Engineer: An arginine on one helix of our target, the transcriptional repressor NrdR from Thiobacillus denitrificans, is ringed by hydrogen bonds from the starting 65-residue minibinder.

The target sequence is MKCPFCGSLDTQVIDSRANEAGDAIRRRRRCAACDKRFTTWETAELRPPQIVKTNGTREDFSETKLREGFRRALHKRPVSTELVDAAVDRIRQRLLTLGEREVPAREVGELVMTELKKLDKIAYIRFASVYKSFKDPDDFRDVLEDLAQGPQAGDDPA

The starting binder is DDDYIYIYFALVYEEGGELEVSYYRYRFDKPEAKSPKVQILRQIFGEEGGYTVEDQIEIYNLFFR

This is the structural model for those sequences.
Amino acid sequence: MKCPFCGSLDTQVIDSRANEAGDAIRRRRRCAACDKRFTTWETAELRPPQIVKTNGTREDFSETKLREGFRRALHKRPVSTELVDAAVDRIRQRLLTLGEREVPAREVGELVMTELKKLDKIAYIRFASVYKSFKDPDDFRDVLEDLAQGPQAGDDPA
Amino acid sequence: DDDYIYIYFALVYEEGGELEVSYYRYRFDKPEAKSPKVQILRQIFGEEGGYTVEDQIEIYNLFFR
């Protein structure tokens, strides 16, 4: 690595330690030319995949758009911002760790469905109507039957 | 009126590459209105629910189109 003080390429690592989470490496380095020391941090560079829409176009993943989708489904529902933020973060992390360049929008929709089912049954049904393209009330039958199985963990905030 | 509950709602769906809207009105008598299914529909679409055509269009645009 180039020395930030004198520009020499003759630098060497003299100490390396991972952080407590194990997701970053702190390196202490010394320049052989100017004898100065400096610290570098190494982390994995992860990029979210592009989202492939139903019309075949590609769009960058947007955490802001994802959060807005949750808020639309949760309109007037008693679900805290903290719970929404946690759900969005779980989806973002899932997408980052897939290692894929592209993901179908349908797969993102399935992740949202999974999270909404935990957060609020009403918001889950709302989102399902769009995700499954419900045309009439009879299309709700299967979703309503699933929810009629008695008390579910979805009645409790995570 | 006190003997019935009306639920008005709209569904946004894709057909032939375009978004369509269908509108519905359902009437339930008072005993039926207390059922879990009708209570869920009221929470989705009823006056307090507020799940609008705009909400459905925006969710569609954010995730699918």

Analyst: All the structures and binding changes here are computed, and no measurement confirms them.

Engineer: What does F9I/F45K do, in the binder's first strand and second helix?

Analyst: It is a large predicted loss. In the parent, the best design so far, Phe9 rests on target Pro137 and Phe45 on target Phe140. The variant cannot be placed reliably. Putting a charge against a hydrophobic surface is a plausible cause, but neither mutation is isolated.

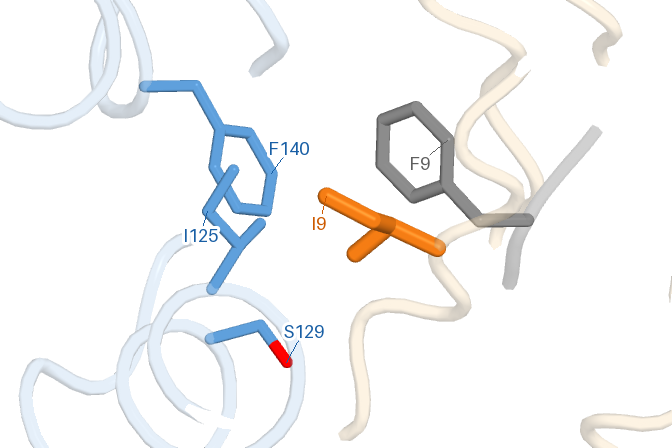
F9I near target Ile125, Ser129 and Phe140, with the old binder overlaid on the new pose, the old side chain gray, the new one orange and target residues blue. Throughout, dashed lines are the polar contacts of just the one model drawn; the text follows the consensus of the predictions, so the two can differ.

Engineer: And E58N/F63Y, in the third helix?

Analyst: The pair is predicted to be harmless, and the parent stays. Binder Asn58 still lies against target Arg72. Binder Tyr63 keeps the phenylalanine's pocket of target Leu66, Gly69, Val108, Val112 and Phe127, adding a hydrogen bond to that leucine's backbone without evident benefit.

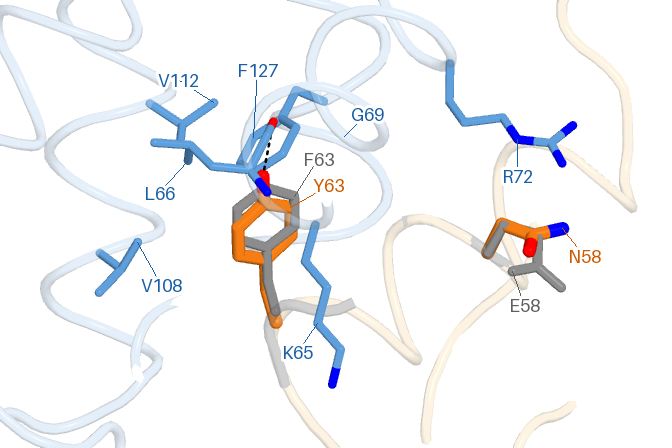
E58N/F63Y among target Leu66, Arg72, Val108, Val112 and Phe127.

Engineer: What about E14T, in the first strand?

Analyst: Little change is predicted, so it is not kept. Threonine retains the backbone hydrogen bond to target Ser133 and adds another, which may merely replace a bond to water.

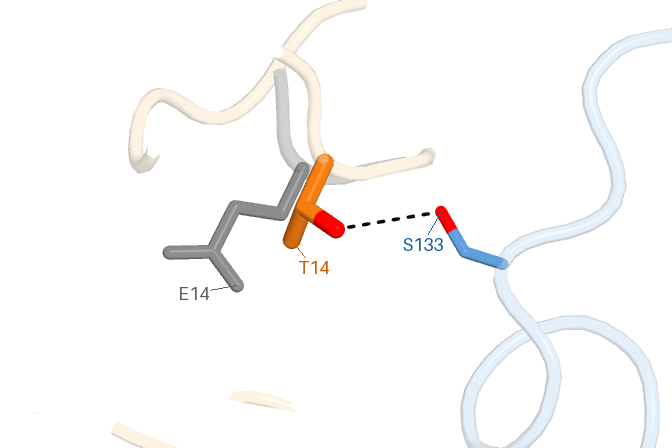
E14T beside target Ser133.

Engineer: How does G17K/Y26M fare?

Analyst: It is predicted to bind more tightly and becomes the parent. Binder loop position 17 has no lasting target contact either way, and Met26, in the second strand, leans on target Pro137 as tyrosine does. The contacts don't explain the gain.

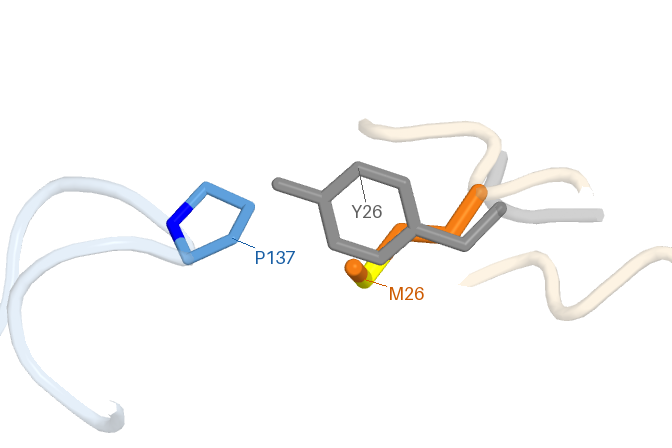
Y26M beside target Pro137.

Engineer: Then Y24H/Y51Q, in the second strand and a loop?

Analyst: That is expected to hurt. Both replacements keep the tyrosines' packing and their hydrogen bonds to the target backbone, at Lys135 and Arg126 respectively. Despite new bonds elsewhere, binder Ile40 loses target Leu144, and binder Ile44 loses its bond to target Arg126. Smaller side chains may support the second helix less well.

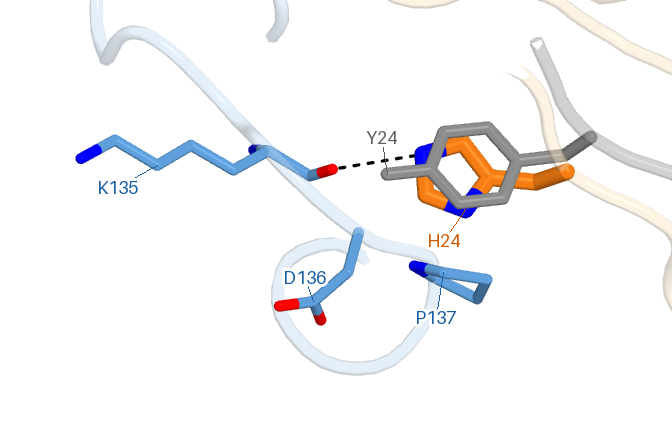
Y24H with target Lys135, Asp136 and Pro137.

Engineer: What happens with G49S, in the loop before the third helix?

Analyst: It is a predicted gain and carries forward. Like glycine, serine only grazes target His75 and Lys76, though it also brushes Arg126. Binder Gln43 gains a hydrogen bond to target Arg77. Serine is less flexible and may steady the loop.

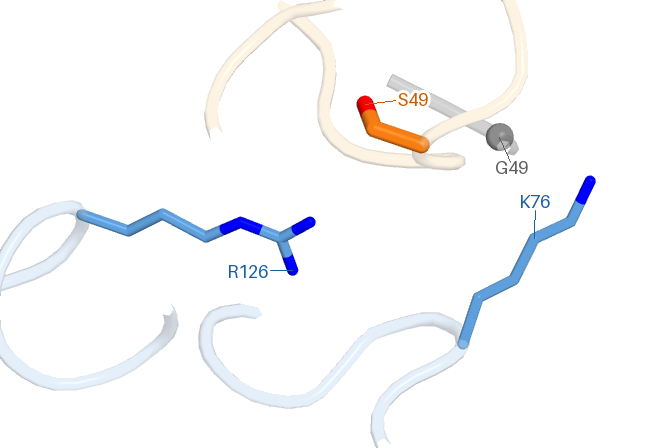
G49S near target Lys76 and Arg126.

Engineer: And V12I/I44A, in the first strand and second helix?

Analyst: It is predicted to be neutral, so the parent stands. Binder position 12 stays marginal to the interface. Binder Ala44 keeps its backbone bond to target Arg126 but gives up target Ile122 and Ile125. Binder Ile40 picks up both, perhaps compensating.

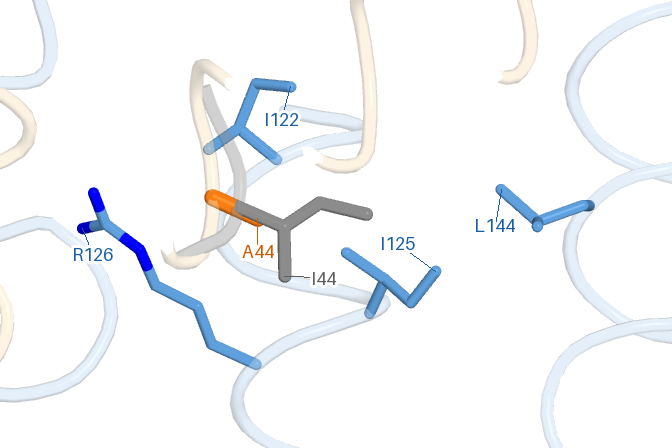
I44A with target Ile122, Ile125, Arg126 and Leu144.

Engineer: What does Y51F do?

Analyst: It is predicted to destabilize the complex greatly. The parent's Tyr51 lies against target Arg126 and hydrogen-bonds to its backbone. Without the hydroxyl no dependable pose emerges, suggesting that the bond matters in this parent.

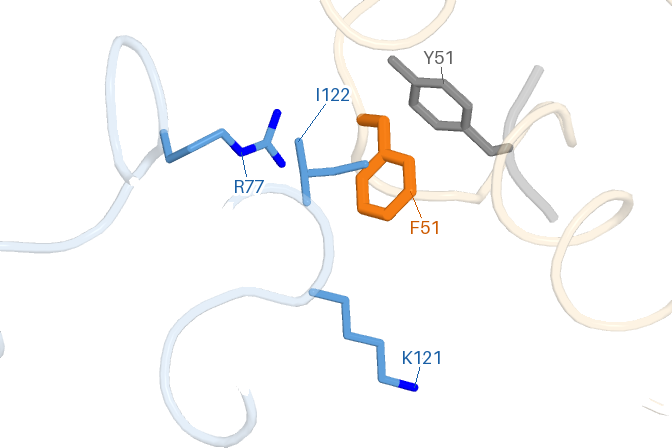
Y51F near target Arg77, Lys121 and Ile122, with the old binder overlaid on the new pose.

Engineer: How about G50H/F64W?

Analyst: This variant is predicted to bind far more weakly, and its placement is uncertain. In the parent, the loop's Gly50 bonds through its backbone to target His75, while Phe64, ending the third helix, bonds to target Thr54 and touches target Phe127 and Tyr131. Extra bulk at either position could be responsible.

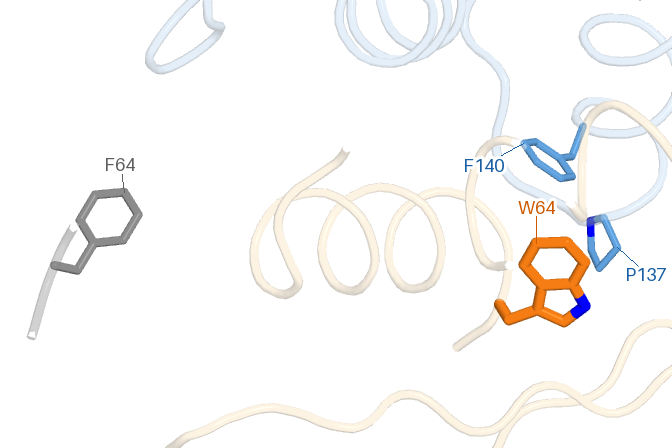
F64W near target Pro137 and Phe140, with the old binder overlaid on the new pose.

Engineer: And S49D/I59L?

Analyst: A large loss is predicted. In the third helix, binder Leu59 keeps target Arg72, Ala73 and Val130 but trades Phe127 for Gly69. Binder Asp49 stays peripheral, yet the hydrogen bonds from binder Gln43 and Gly50 to target Arg77 and His75 disappear. Altered branching, a disturbed loop or both may be at fault.

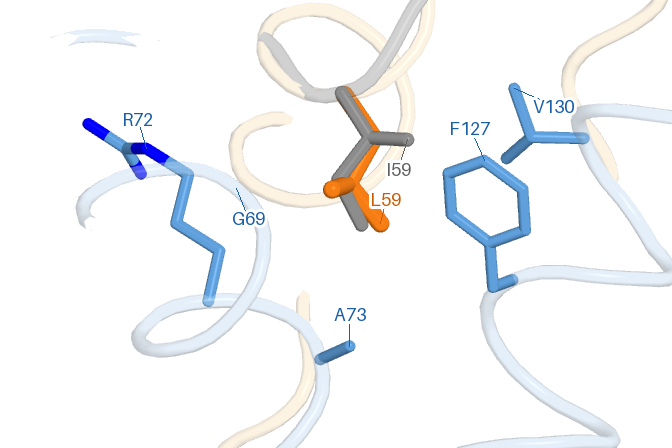
I59L among target Gly69, Arg72, Ala73, Phe127 and Val130.

Engineer: What about I44A/Y51F?

Analyst: Together they are predicted to stabilize the complex, giving a new parent. Binder Phe51 stays against target Arg126 without the hydroxyl's bond. Binder Ala44 again sheds its packing, while binder Ile40 gains target Lys121 and Ile122, and binder Lys37 gains target Leu144. Since Y51F alone fares badly in the same parent, alanine may make room for the ring to settle.

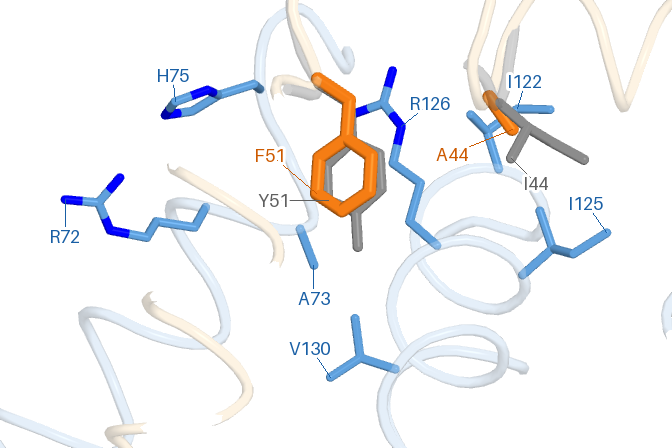
I44A/Y51F with target His75, Ile122, Ile125 and Arg126.

Engineer: What follows from S49E?

Analyst: It is predicted to be harmless but is not adopted. Binder Ser49 now has a backbone bond to target Arg126, which glutamate loses. New contacts, including a salt bridge from binder Glu14 to target Arg106, may offset that.

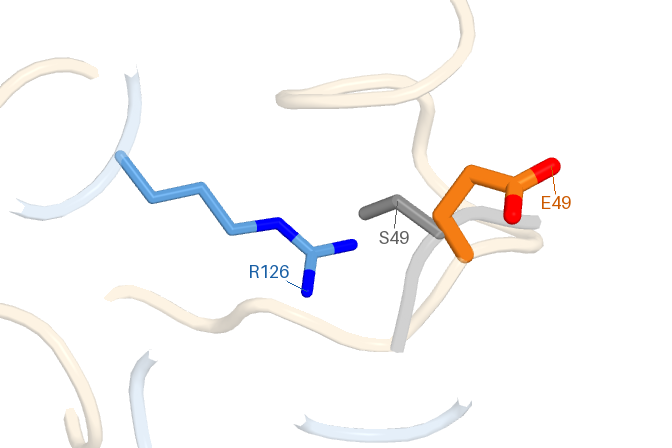
S49E beside target Arg126.

Engineer: And L19M/Q43E, in the second strand and second helix?

Analyst: No real change is expected, and the parent remains. Binder position 19 makes no steady contact either way. Binder Glu43 swaps a hydrogen bond with target Arg77 for a salt bridge, whose benefit may be cancelled by the cost of shedding water.

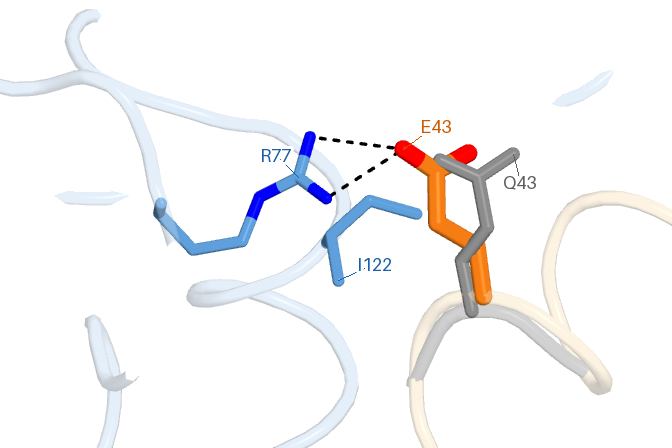
Q43E with target Arg77 and Ile122.

Engineer: How does F51E/F64W compare?

Analyst: It is predicted to be harmful, even though binder Glu51 forms a salt bridge with target Arg126. Binder Trp64 gains target Phe127 but loses packing and a backbone-to-backbone bond with target Thr54, and binder Leu62 loses its bond to target Lys53. Either the missing ring or a displaced helix end could explain it.

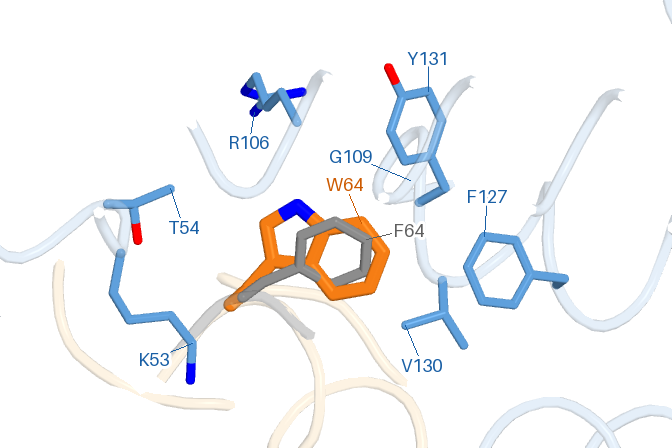
F64W among target Lys53, Thr54, Phe127 and Tyr131.

Engineer: What about Q43E/F51Q?

Analyst: It is predicted to bind more weakly. Binder Glu43 loses the link to target Arg77, while binder Gln51 stays on target Arg126 and bonds to the backbone of target Arg72. Because Q43E is tolerated alongside L19M, losing the ring is the likelier cause.

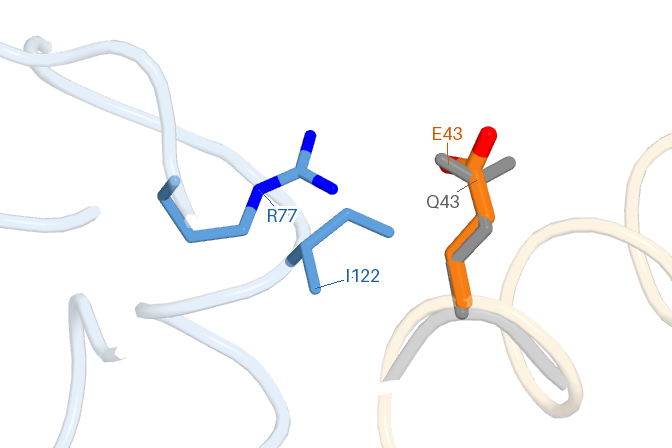
Q43E near target Arg77 and Ile122.

Engineer: And Y60L/F64E, in the third helix?

Analyst: That pair is expected to hurt. Binder Leu60 still touches target Val130. Binder Glu64 keeps its backbone bonds and its contact with target Tyr131 but stops packing against target Thr54. A carboxylate probably suits this largely nonpolar patch poorly, though Y60L may contribute.

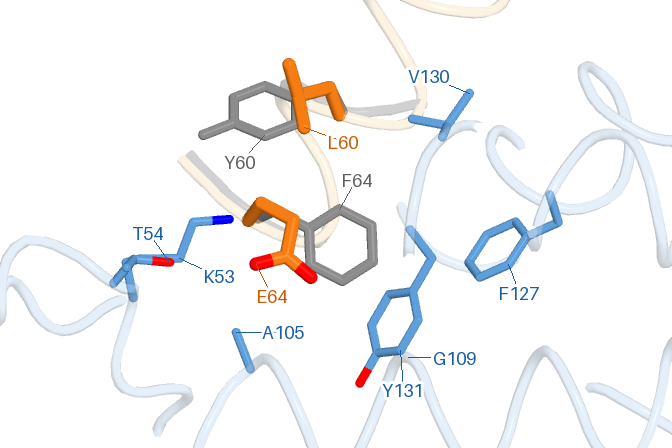
Y60L/F64E among target Thr54, Phe127, Val130 and Tyr131.

Engineer: Which design is best overall?

Analyst: G17K/Y26M/I44A/G49S/Y51F, a large predicted gain over the start. Its sequence is DDDYIYIYFALVYEEGKELEVSYYRMRFDKPEAKSPKVQILRQAFGEESGFTVEDQIEIYNLFFR

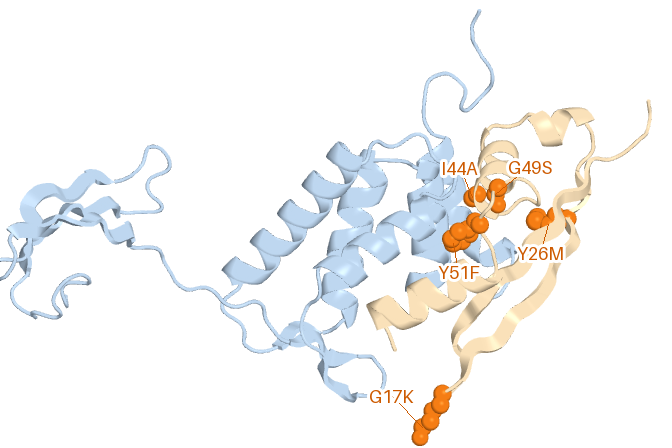
The final complex, with the target pale blue, the binder pale orange and side chains that differ from the start as orange spheres.

Engineer: So what does this target want from a binder?

Analyst: The predictions favor hydrophobic packing edged by backbone hydrogen bonds. Binder Ile59 and Phe63 fill the surface around target Phe127, binder Phe64 meets target Tyr131, and binder Asp55 pairs with target Arg72. Binder Ile40 and Phe45 cover target Ile125 and its neighbors, while binder Phe9, Tyr24 and Met26 surround target Pro137.

Near target Arg126, they favor serine at binder position 49, a retained glycine at 50 and an aromatic ring at 51, with phenylalanine favored only alongside Ala44. Extra salt bridges bring no clear predicted benefit. The predictions disfavor variants with charge at binder position 45 or 64, glutamine or glutamate at 51, leucine at 59 or tryptophan at 64, though each of those warnings comes from paired mutations.